# Reshaping a nanobody against an MmcQ/YjbR protein

Our target is a putative DNA-binding protein of the MmcQ/YjbR family, from Lactobacillaceae. The site combines strands and loops, and offers aromatic, aliphatic and positively charged side chains.

The target sequence: MHRQELIDLVKLTTHSFEDYPFNTAHRQDKIIWTVMRRVTNQKIIALIFEKNDALMIDLKLTPDHGEIMRQRQGVYPGYHMNKTHWNNIIVNDTDLSKTELINMIKESDRLTS

Our starting binder, a 124-residue nanobody: DVQLVESGGGLVQPGGSLRLSCAYSGSVSDNDIMDWYRQAPGKERELVAGIEWDGIKDADSTNYADSVKGRFTISRDSAKNTVYLQMNSLKPEDTAVYYCNAWVATDYLAGEYWGQGTQVTVSS

Predicted complex (target, then binder):
């Protein structure tokens, strides 16, 4: 899955838009952060970025569900977000199904409504 | 609110040492990317050092500008909500205003924040 396909998947699954609040910095590593915000309340549903040539997404889950999902390959505590609710998925190095990823996107949408 | 407060700047002789501190508010946490920048008179602000938590390694990851590698060390004390810059073997070229910078993301807040800066002067 490429970066644009993941962004489109979030938009198909939720009512969200792309925001780029960090791209004005003089940071030399130049990580491009796509912040997916809900249209209705502008809360963050997801962070999409590439780090060390790996495509990643941060998603909000309940603490109990996040603990279960972090037992899966390629699922870690949230990067750049609080680790109680947020989880990082290395999209191309996980044993999650596409259906499981979509359900996690839907949960993040519900928890940020 | 996001607040970053630098301290520890001053006047020091070449070869000397200083430790800068950046105290951050409860809205900023160890999950956020923290950087030190500096700006000398008439020059652009440049990255000096950065620290970020690497969830894959379950450890902090650090980076440095080539001009400071081996002389400066960035570190974090989570219990004190503080990031440090230990500056050793200081040179006149290190004279600048040093800024703390945070890249913050929460459910509502996503943005880049700056402290007020602290002056470091290296002069004989």
């Amino acid at each position: 899955m490429h970066r644009q396909e993941l962004i489109d998947l979030v938009k198909l699954t939720t009512h969200s838009f792309e925001d780029y609040p960090f791209n004005t910095a003089h940071r030399q590593d130049k990580i491009i952060w796509t912040v997916m915000r809900r249209v209705t309340n502008q809360k963050i549903i997801a962070l999409i970025f590439e780090k060390n040539d790996a495509l990643m997404i941060d998603l909000k889950l309940t603490p109990d569900h996040g603990e279960i999902m972090r037992q899966r390959q390629g699922v870690y505590p949230g990067y750049h977000m609080n680790k109680t609710h947020w989880n990082n998925i290395i999209v191309n190095d996980t044993d999650l199904s596409k259906t499981e990823l979509i359900n996690m996107i839907k949960e993040s949408d519900r928890l940020t409504s | 609110d996001v607040q970053l407060v630098e301290s520890g700047g001053g006047l020091v002789q070449p070869g000397g040492s200083l430790r800068l501190s950046c105290a951050y508010s409860g809205s900023v946490s160890d999950n956020d990317i923290m950087d030190w920048y500096r700006q000398a008179p008439g020059k652009e602000r440049e990255l000096v050092a950065g620290i970020e938590w690497d969830g894959i390694k379950d450890a902090d990851s650090t980076n440095y500008a080539d001009s400071v590698k081996g002389r400066f060390t960035i570190s974090r004390d989570s219990a004190k909500n503080t990031v440090y810059l230990q500056m050793n073997s200081l040179k006149p070229e290190d004279t600048a205003v040093y800024y703390c910078n945070a890249w913050v993301a929460t459910d509502y807040l996503a943005g880049e924040y700056w402290g007020q800066g602290t002056q470091v002067t290296v002069s004989s």

Every structure here is a model, and every gain, loss or tie is a computational estimate rather than a measurement. Numbering runs sequentially along each chain, without an antibody scheme. Each trial changes the binder and compares it with the best design so far, which we call the parent.

## Around the target's aromatic loops

We begin in CDR2 with I56W, where isoleucine rests against the target's Y76. The predicted effect is negative. Tryptophan keeps that contact, but binder N31 loses its hydrogen bond to target K83. Perhaps the larger ring shifts the fit without finding a new partner.

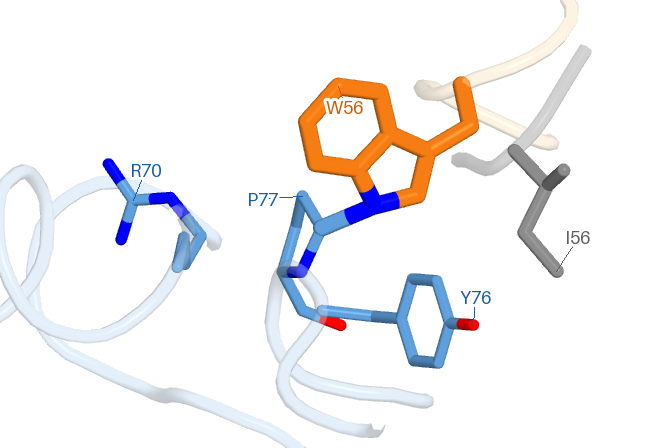
I56W near target R70, Y76 and P77, with the old binder laid onto the new pose; the old side chain is gray, the new one orange and the target's residues blue. These views use one predicted model apiece and draw its polar contacts as dashes; the text counts only contacts that most of the models share.

Trial 2 is N31D/W103M. N31, in CDR1, touches target H80 and M81 and hydrogen-bonds to K83. W103, in CDR3, meets target F22, A25, R27 and W33, and its backbone bonds to H80. The modelled interaction gets stronger, and this becomes the parent. D31 forms a salt bridge with K83, while M103 lies against F22, R27, W33 and H80. Charge pairing and a more adaptable hydrophobic side chain are both plausible reasons, and we cannot separate them.

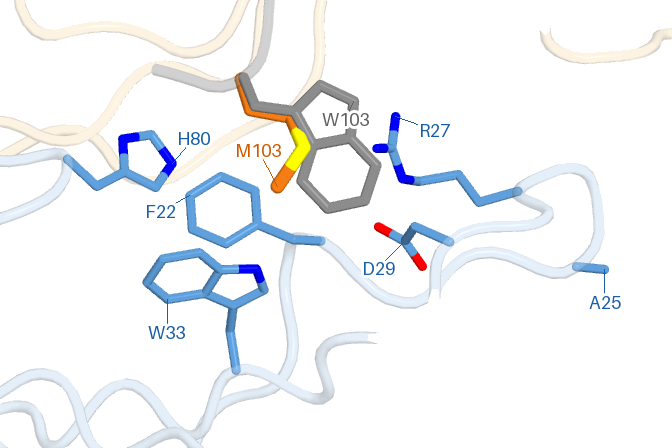
W103M among target F22, R27, W33 and H80.

Further along CDR3 comes A105Q, at an alanine touching target H80. This ranks lower, although glutamine reaches target F22, L47 and M81 and hydrogen-bonds to H80. Burying a polar amide among mostly hydrophobic neighbors may cost more than those contacts return.

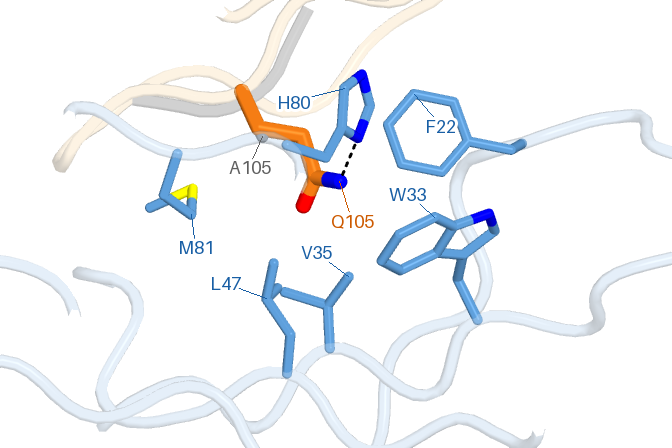
A105Q with target F22, L47, H80 and M81.

D32E/M103S alters an aspartate that only grazes target H80 and the methionine among target F22, R27, W33 and H80. The pair is expected to reduce affinity. E32 stays peripheral, while S103 keeps F22 and hydrogen-bonds to R27 but leaves W33 and H80. Lost hydrophobic contact is the likely cause, though neither change is isolated.

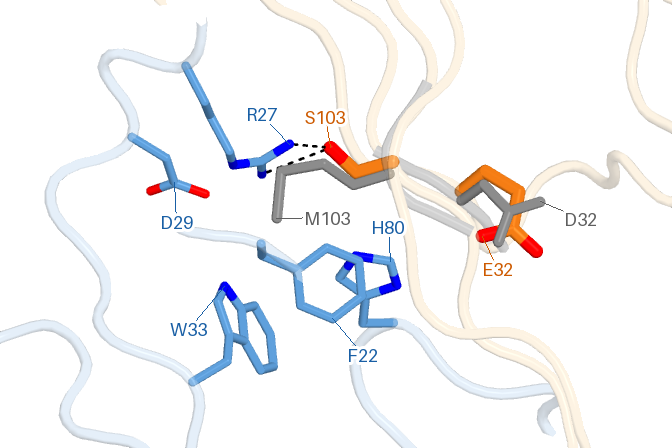
M103S and D32E with target F22, R27, W33 and H80.

Back in CDR2, G55P replaces a glycine that just brushes target P77. The change is computed to be favorable, and we carry it forward. Proline settles against target P77 and Y79, and the backbone of binder M103 gains a hydrogen bond to H80. The compact ring probably supplies nonpolar surface while steadying the loop.

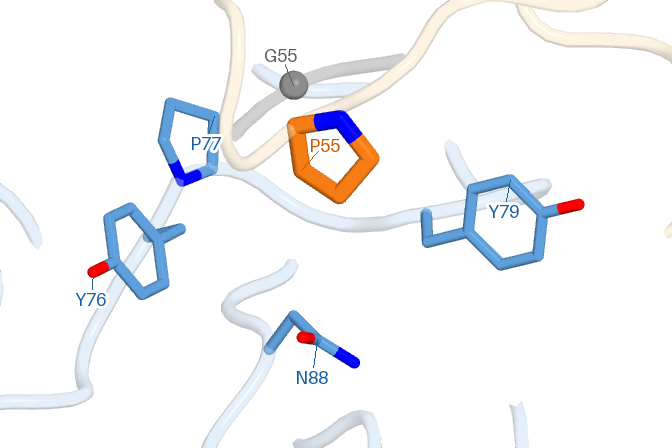
G55P beside target Y76, P77 and Y79.

## Along CDR3 and its neighboring loops

Trial 6, A105V, returns to the alanine against target H80. The predicted effect is neutral, so the parent stays. Valine adds target F22 and M81, while binder A110 loses F22. There appears to be room for a small hydrophobic side chain, with no net reward.

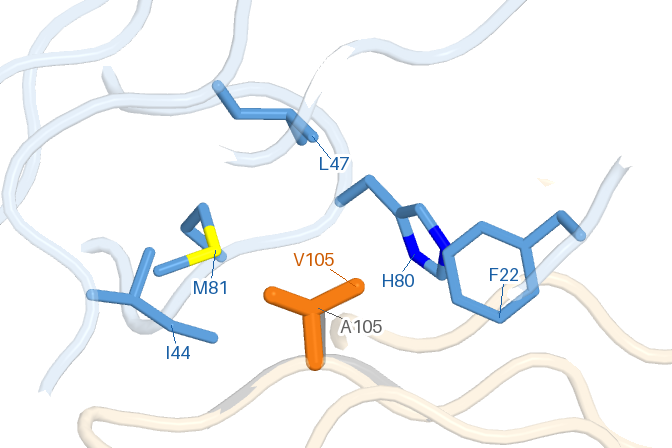
A105V near target F22, H80 and M81.

Now consider A110D, at an alanine nestled against target P21, F22 and V35. The modelled interaction weakens. Aspartate finds no lasting partner, and binder D107 loses its hydrogen bond to target W86. A carboxylate is presumably ill suited to this nonpolar patch.

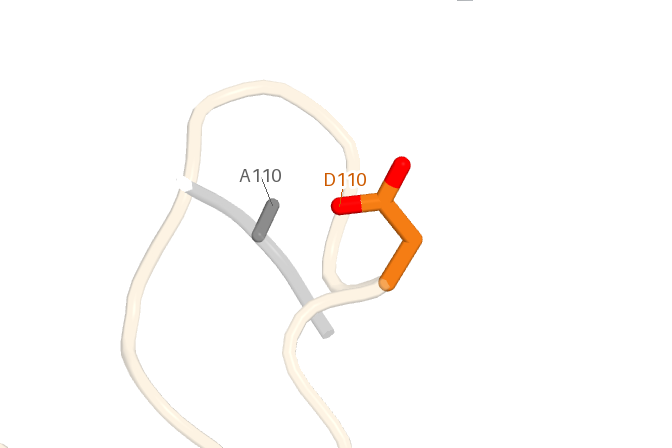
A110D, with the old binder laid onto the new pose and no target residue close enough to be drawn.

A110P puts proline in place of the same alanine, beside target P21, F22 and V35. The predicted effect is negative. Proline keeps P21 and F22 and trades V35 for R37 and I44, but the bond from binder D107 to target W86 again disappears. Its constrained backbone may disturb the loop.

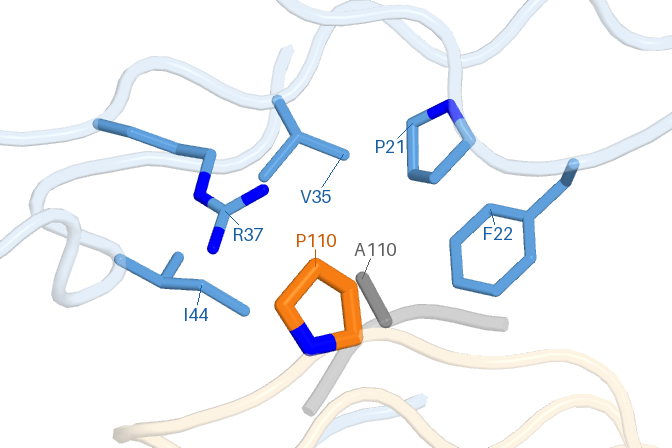
A110P among target P21, F22, V35, R37 and I44.

With I33Y/A110W, we change an isoleucine touching target W33 and H80, along with the alanine at target P21, F22 and V35. This ranks far lower. The complex cannot be modelled with confidence, so we have no reliable contacts to read. Crowding is a reasonable guess, but either ring could be responsible.

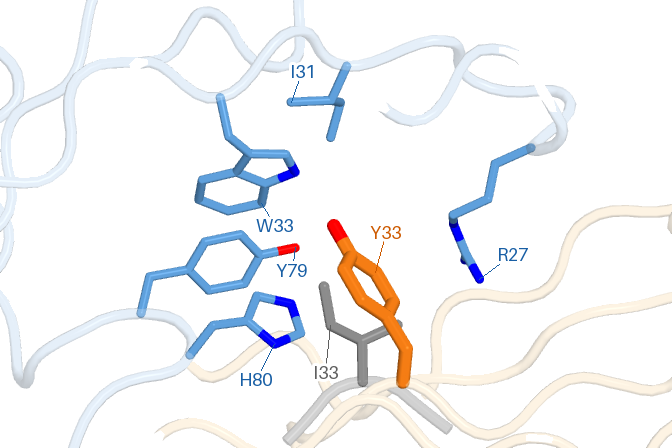
I33Y with target R27, W33, Y79 and H80.

## The CDR2 turn and the CDR3 tip

P55F replaces the proline lying against target P77 and Y79. It is computed to be unfavorable. Phenylalanine keeps Y79 and reaches target M56, Y76 and N88, but gives up P77. That suggests proline's shape or backbone restraint matters more than added surface.

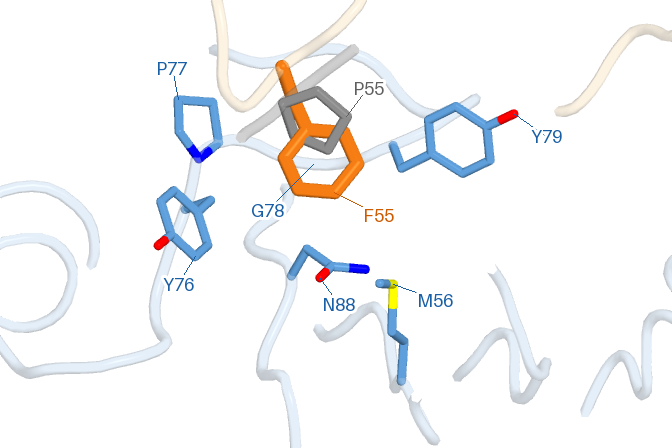
P55F with target M56, Y76, P77, Y79 and N88.

Trial 11 is T106P/Y108I. T106 skims target I44 and M81, while Y108 contacts and hydrogen-bonds to target K43, and bonds through a backbone interaction to R37. The modelled interaction gets much weaker. Both new residues make only glancing contact. Between them, binder D107 loses its backbone pairing with target I44, its salt bridge with K60 and its hydrogen bond to W86. The loop tip seems displaced, though we cannot assign that to one change.

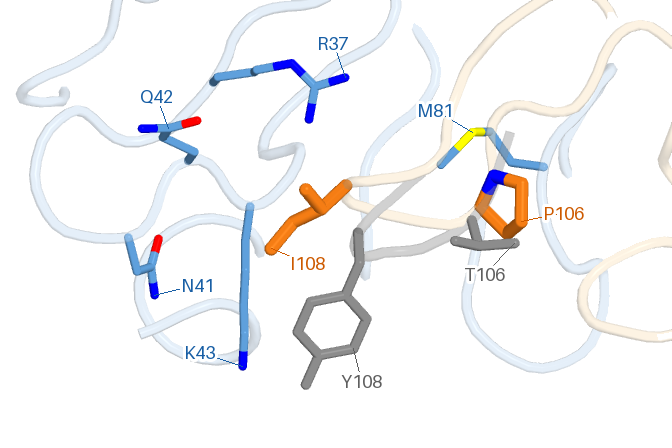
Y108I and T106P near target R37, N41, Q42, K43 and M81.

## On either side of target H80

D32S changes the CDR1 aspartate at the fringe of target H80. It is expected to enhance affinity, and it joins the parent. Serine is just as peripheral, so the contacts do not explain the gain. Removing a negative charge next to binder D31 is one possibility.

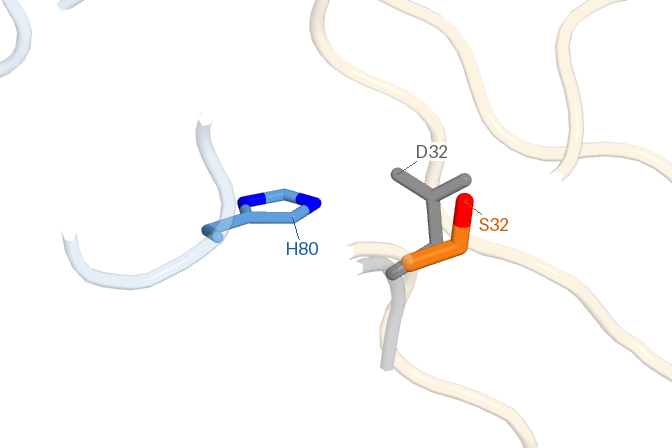
D32S near target H80.

Next is I33P/A105V. In this parent, I33 touches target W33, Y79 and H80, and A105 touches H80. The pair ranks lower. P33 retains only H80, and V105 moves to target F22 and M81. Binder D35 loses its salt bridge with target R27, and binder E52 loses its hold on Y79. Since A105V was neutral in an earlier parent, suspicion falls on the proline.

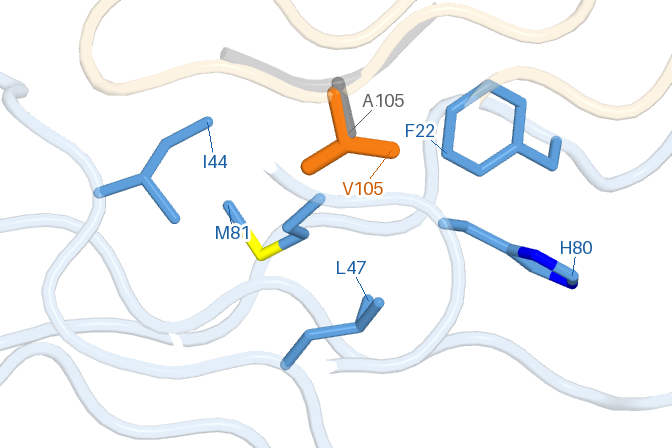
A105V with target F22, H80 and M81.

M103G removes the side chain lying against target F22, W33 and H80, at a position whose backbone also bonds to H80. The predicted effect is negative. The backbone bond survives, but the side-chain contacts vanish. This aromatic cluster apparently needs a side chain to fill it.

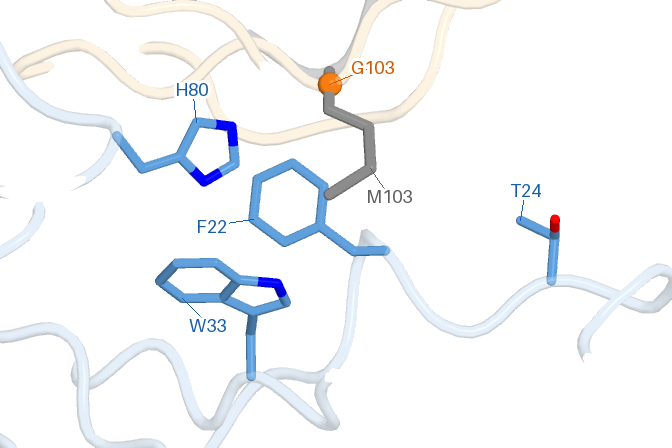
M103G near target F22, T24, W33 and H80.

## CDR1 and the far end of CDR3

I33P/Y108T changes the isoleucine at target W33, Y79 and H80, and the tyrosine that makes a backbone hydrogen bond with target R37. The combination is computed to be unfavorable. T108 keeps that bond and touches target K43, while P33 leaves W33 and Y79, and binder M103 loses its bond to H80. The losses cluster around position 33, which hints at the cause.

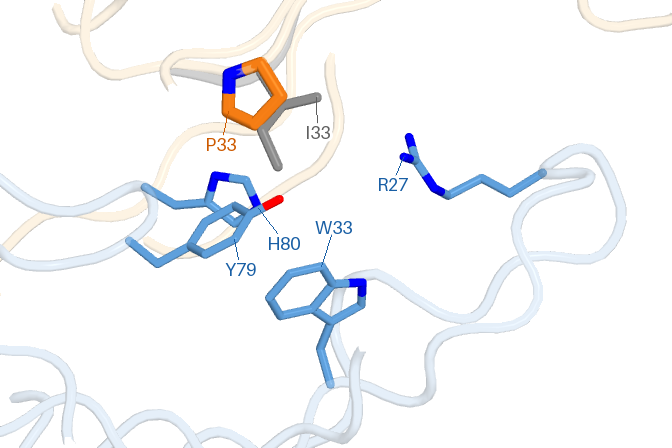
I33P with target R27, W33, Y79 and H80.

Trial 16 takes Y108T alone, at that tyrosine bonded to target R37. Predicted affinity is essentially unchanged, and the parent stays. Threonine preserves the backbone bond and contacts target K43. The aromatic ring thus seems dispensable, which points to I33P as the trouble in the preceding pair.

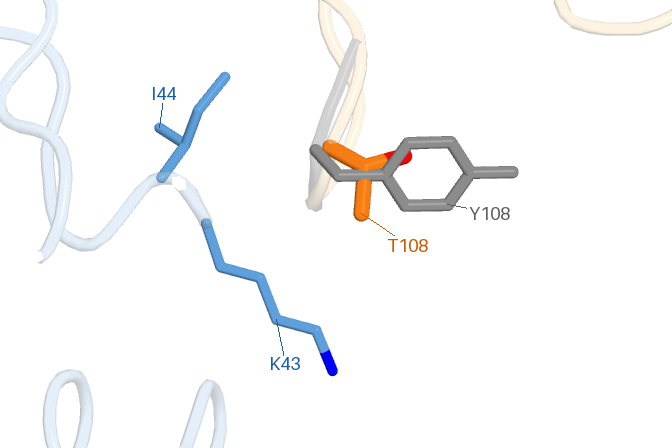
Y108T beside target K43 and I44.

I33P/M34I changes the isoleucine against target W33, Y79 and H80, plus a methionine with no persistent target contact. The modelled interaction gets weaker. I34 stays out of the interface, and P33 keeps only H80. Binder E52 swaps its hydrogen bond from target Y79 to H80, and binder D54 picks up Y79. These new bonds probably cannot replace the lost hydrophobic contact, though M34I may also matter.

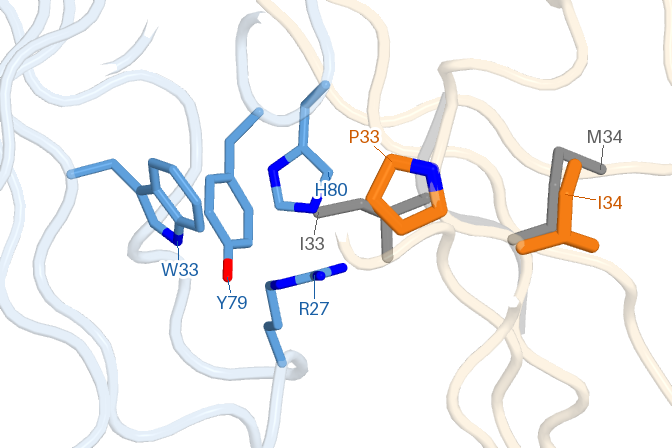
I33P and M34I with target R27, W33, Y79 and H80.

In A105Q/G111A, the alanine touches target H80 and the glycine only grazes target F22. The pair is expected to reduce affinity sharply. Q105 reaches target F22, W33 and L47 and hydrogen-bonds to H80, while binder I33 loses target W33. A111 remains marginal. Glutamine already ranked lower in an earlier parent, and losing glycine's flexibility may compound that, but G111A is not tested alone.

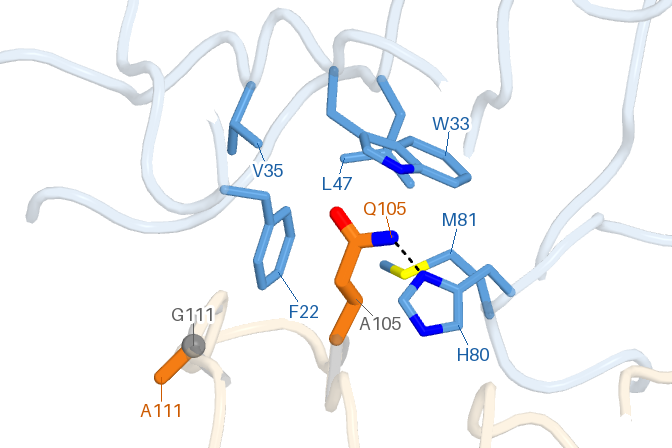
A105Q and G111A with target F22, W33, L47 and H80.

Trial 19 is I33P by itself, replacing the side chain that spans target W33, Y79 and H80. It ranks lower. Proline again holds only H80, binder E52 lets go of target Y79, and binder M103 loses its backbone bond to H80. Isoleucine likely both fills this spot and helps keep neighboring contacts aligned.

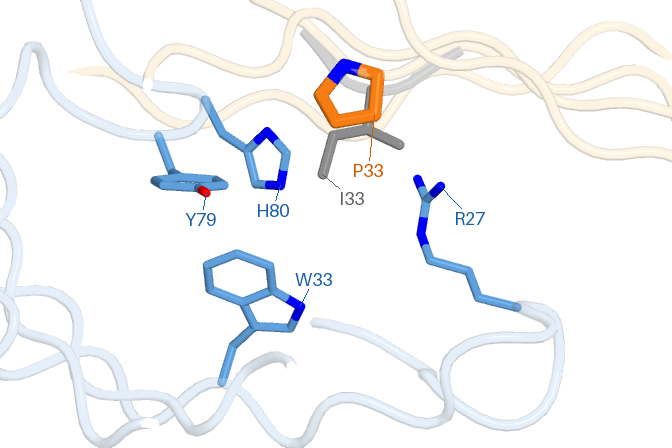
I33P alone, with target R27, W33, Y79 and H80.

## The whole interface

The best design is the one from trial 12, carrying N31D/D32S/G55P/W103M. It ranks far higher than the start, and its interface is predicted with confidence.

Its sequence: DVQLVESGGGLVQPGGSLRLSCAYSGSVSDDSIMDWYRQAPGKERELVAGIEWDPIKDADSTNYADSVKGRFTISRDSAKNTVYLQMNSLKPEDTAVYYCNAMVATDYLAGEYWGQGTQVTVSS

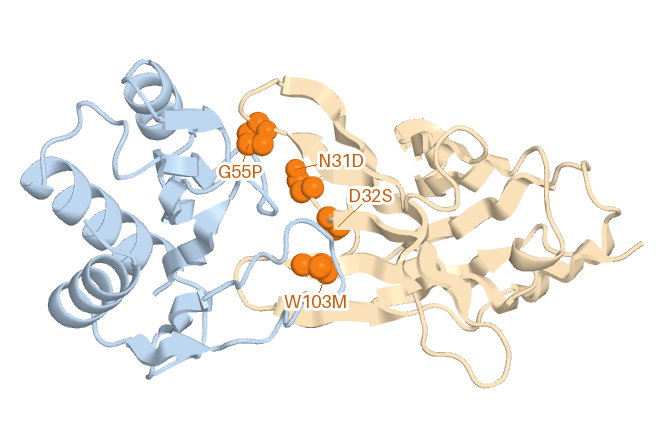
The final complex, with the target pale blue, the binder pale orange and the side chains that differ from the start as orange spheres.

So what does this target want? The predictions favor hydrophobic side chains of moderate size against its aromatic residues: binder I33 at target W33, Y79 and H80, binder M103 at F22, W33 and H80, and binder I56 at Y76. They favor proline at binder position 55, against target P77 and Y79, and small nonpolar residues at 105 and 110. Serine is preferred to aspartate at 32, while 108 accepts tyrosine or threonine.

Around that core, the favored model pairs binder acids with target bases: D31 with K83, D35 with R27, E52 with R27 and K51, and D107 with K60. Of these acids, only D31 comes from a change, and never alone. D107 also bonds to target I44 and W86, and every trial that records a loss of its contacts ranks lower.

The predictions argue against large rings at binder positions 55 and 56, or at 33 and 110 together. They also disfavor proline at 33 or 110, glycine at 103, glutamine at 105, aspartate at 110 and the T106P/Y108I pair. Across these models, extra contacts alone are a poor guide, and acidic and nonpolar side chains that suit their partners without unsettling the loops appear to count for more.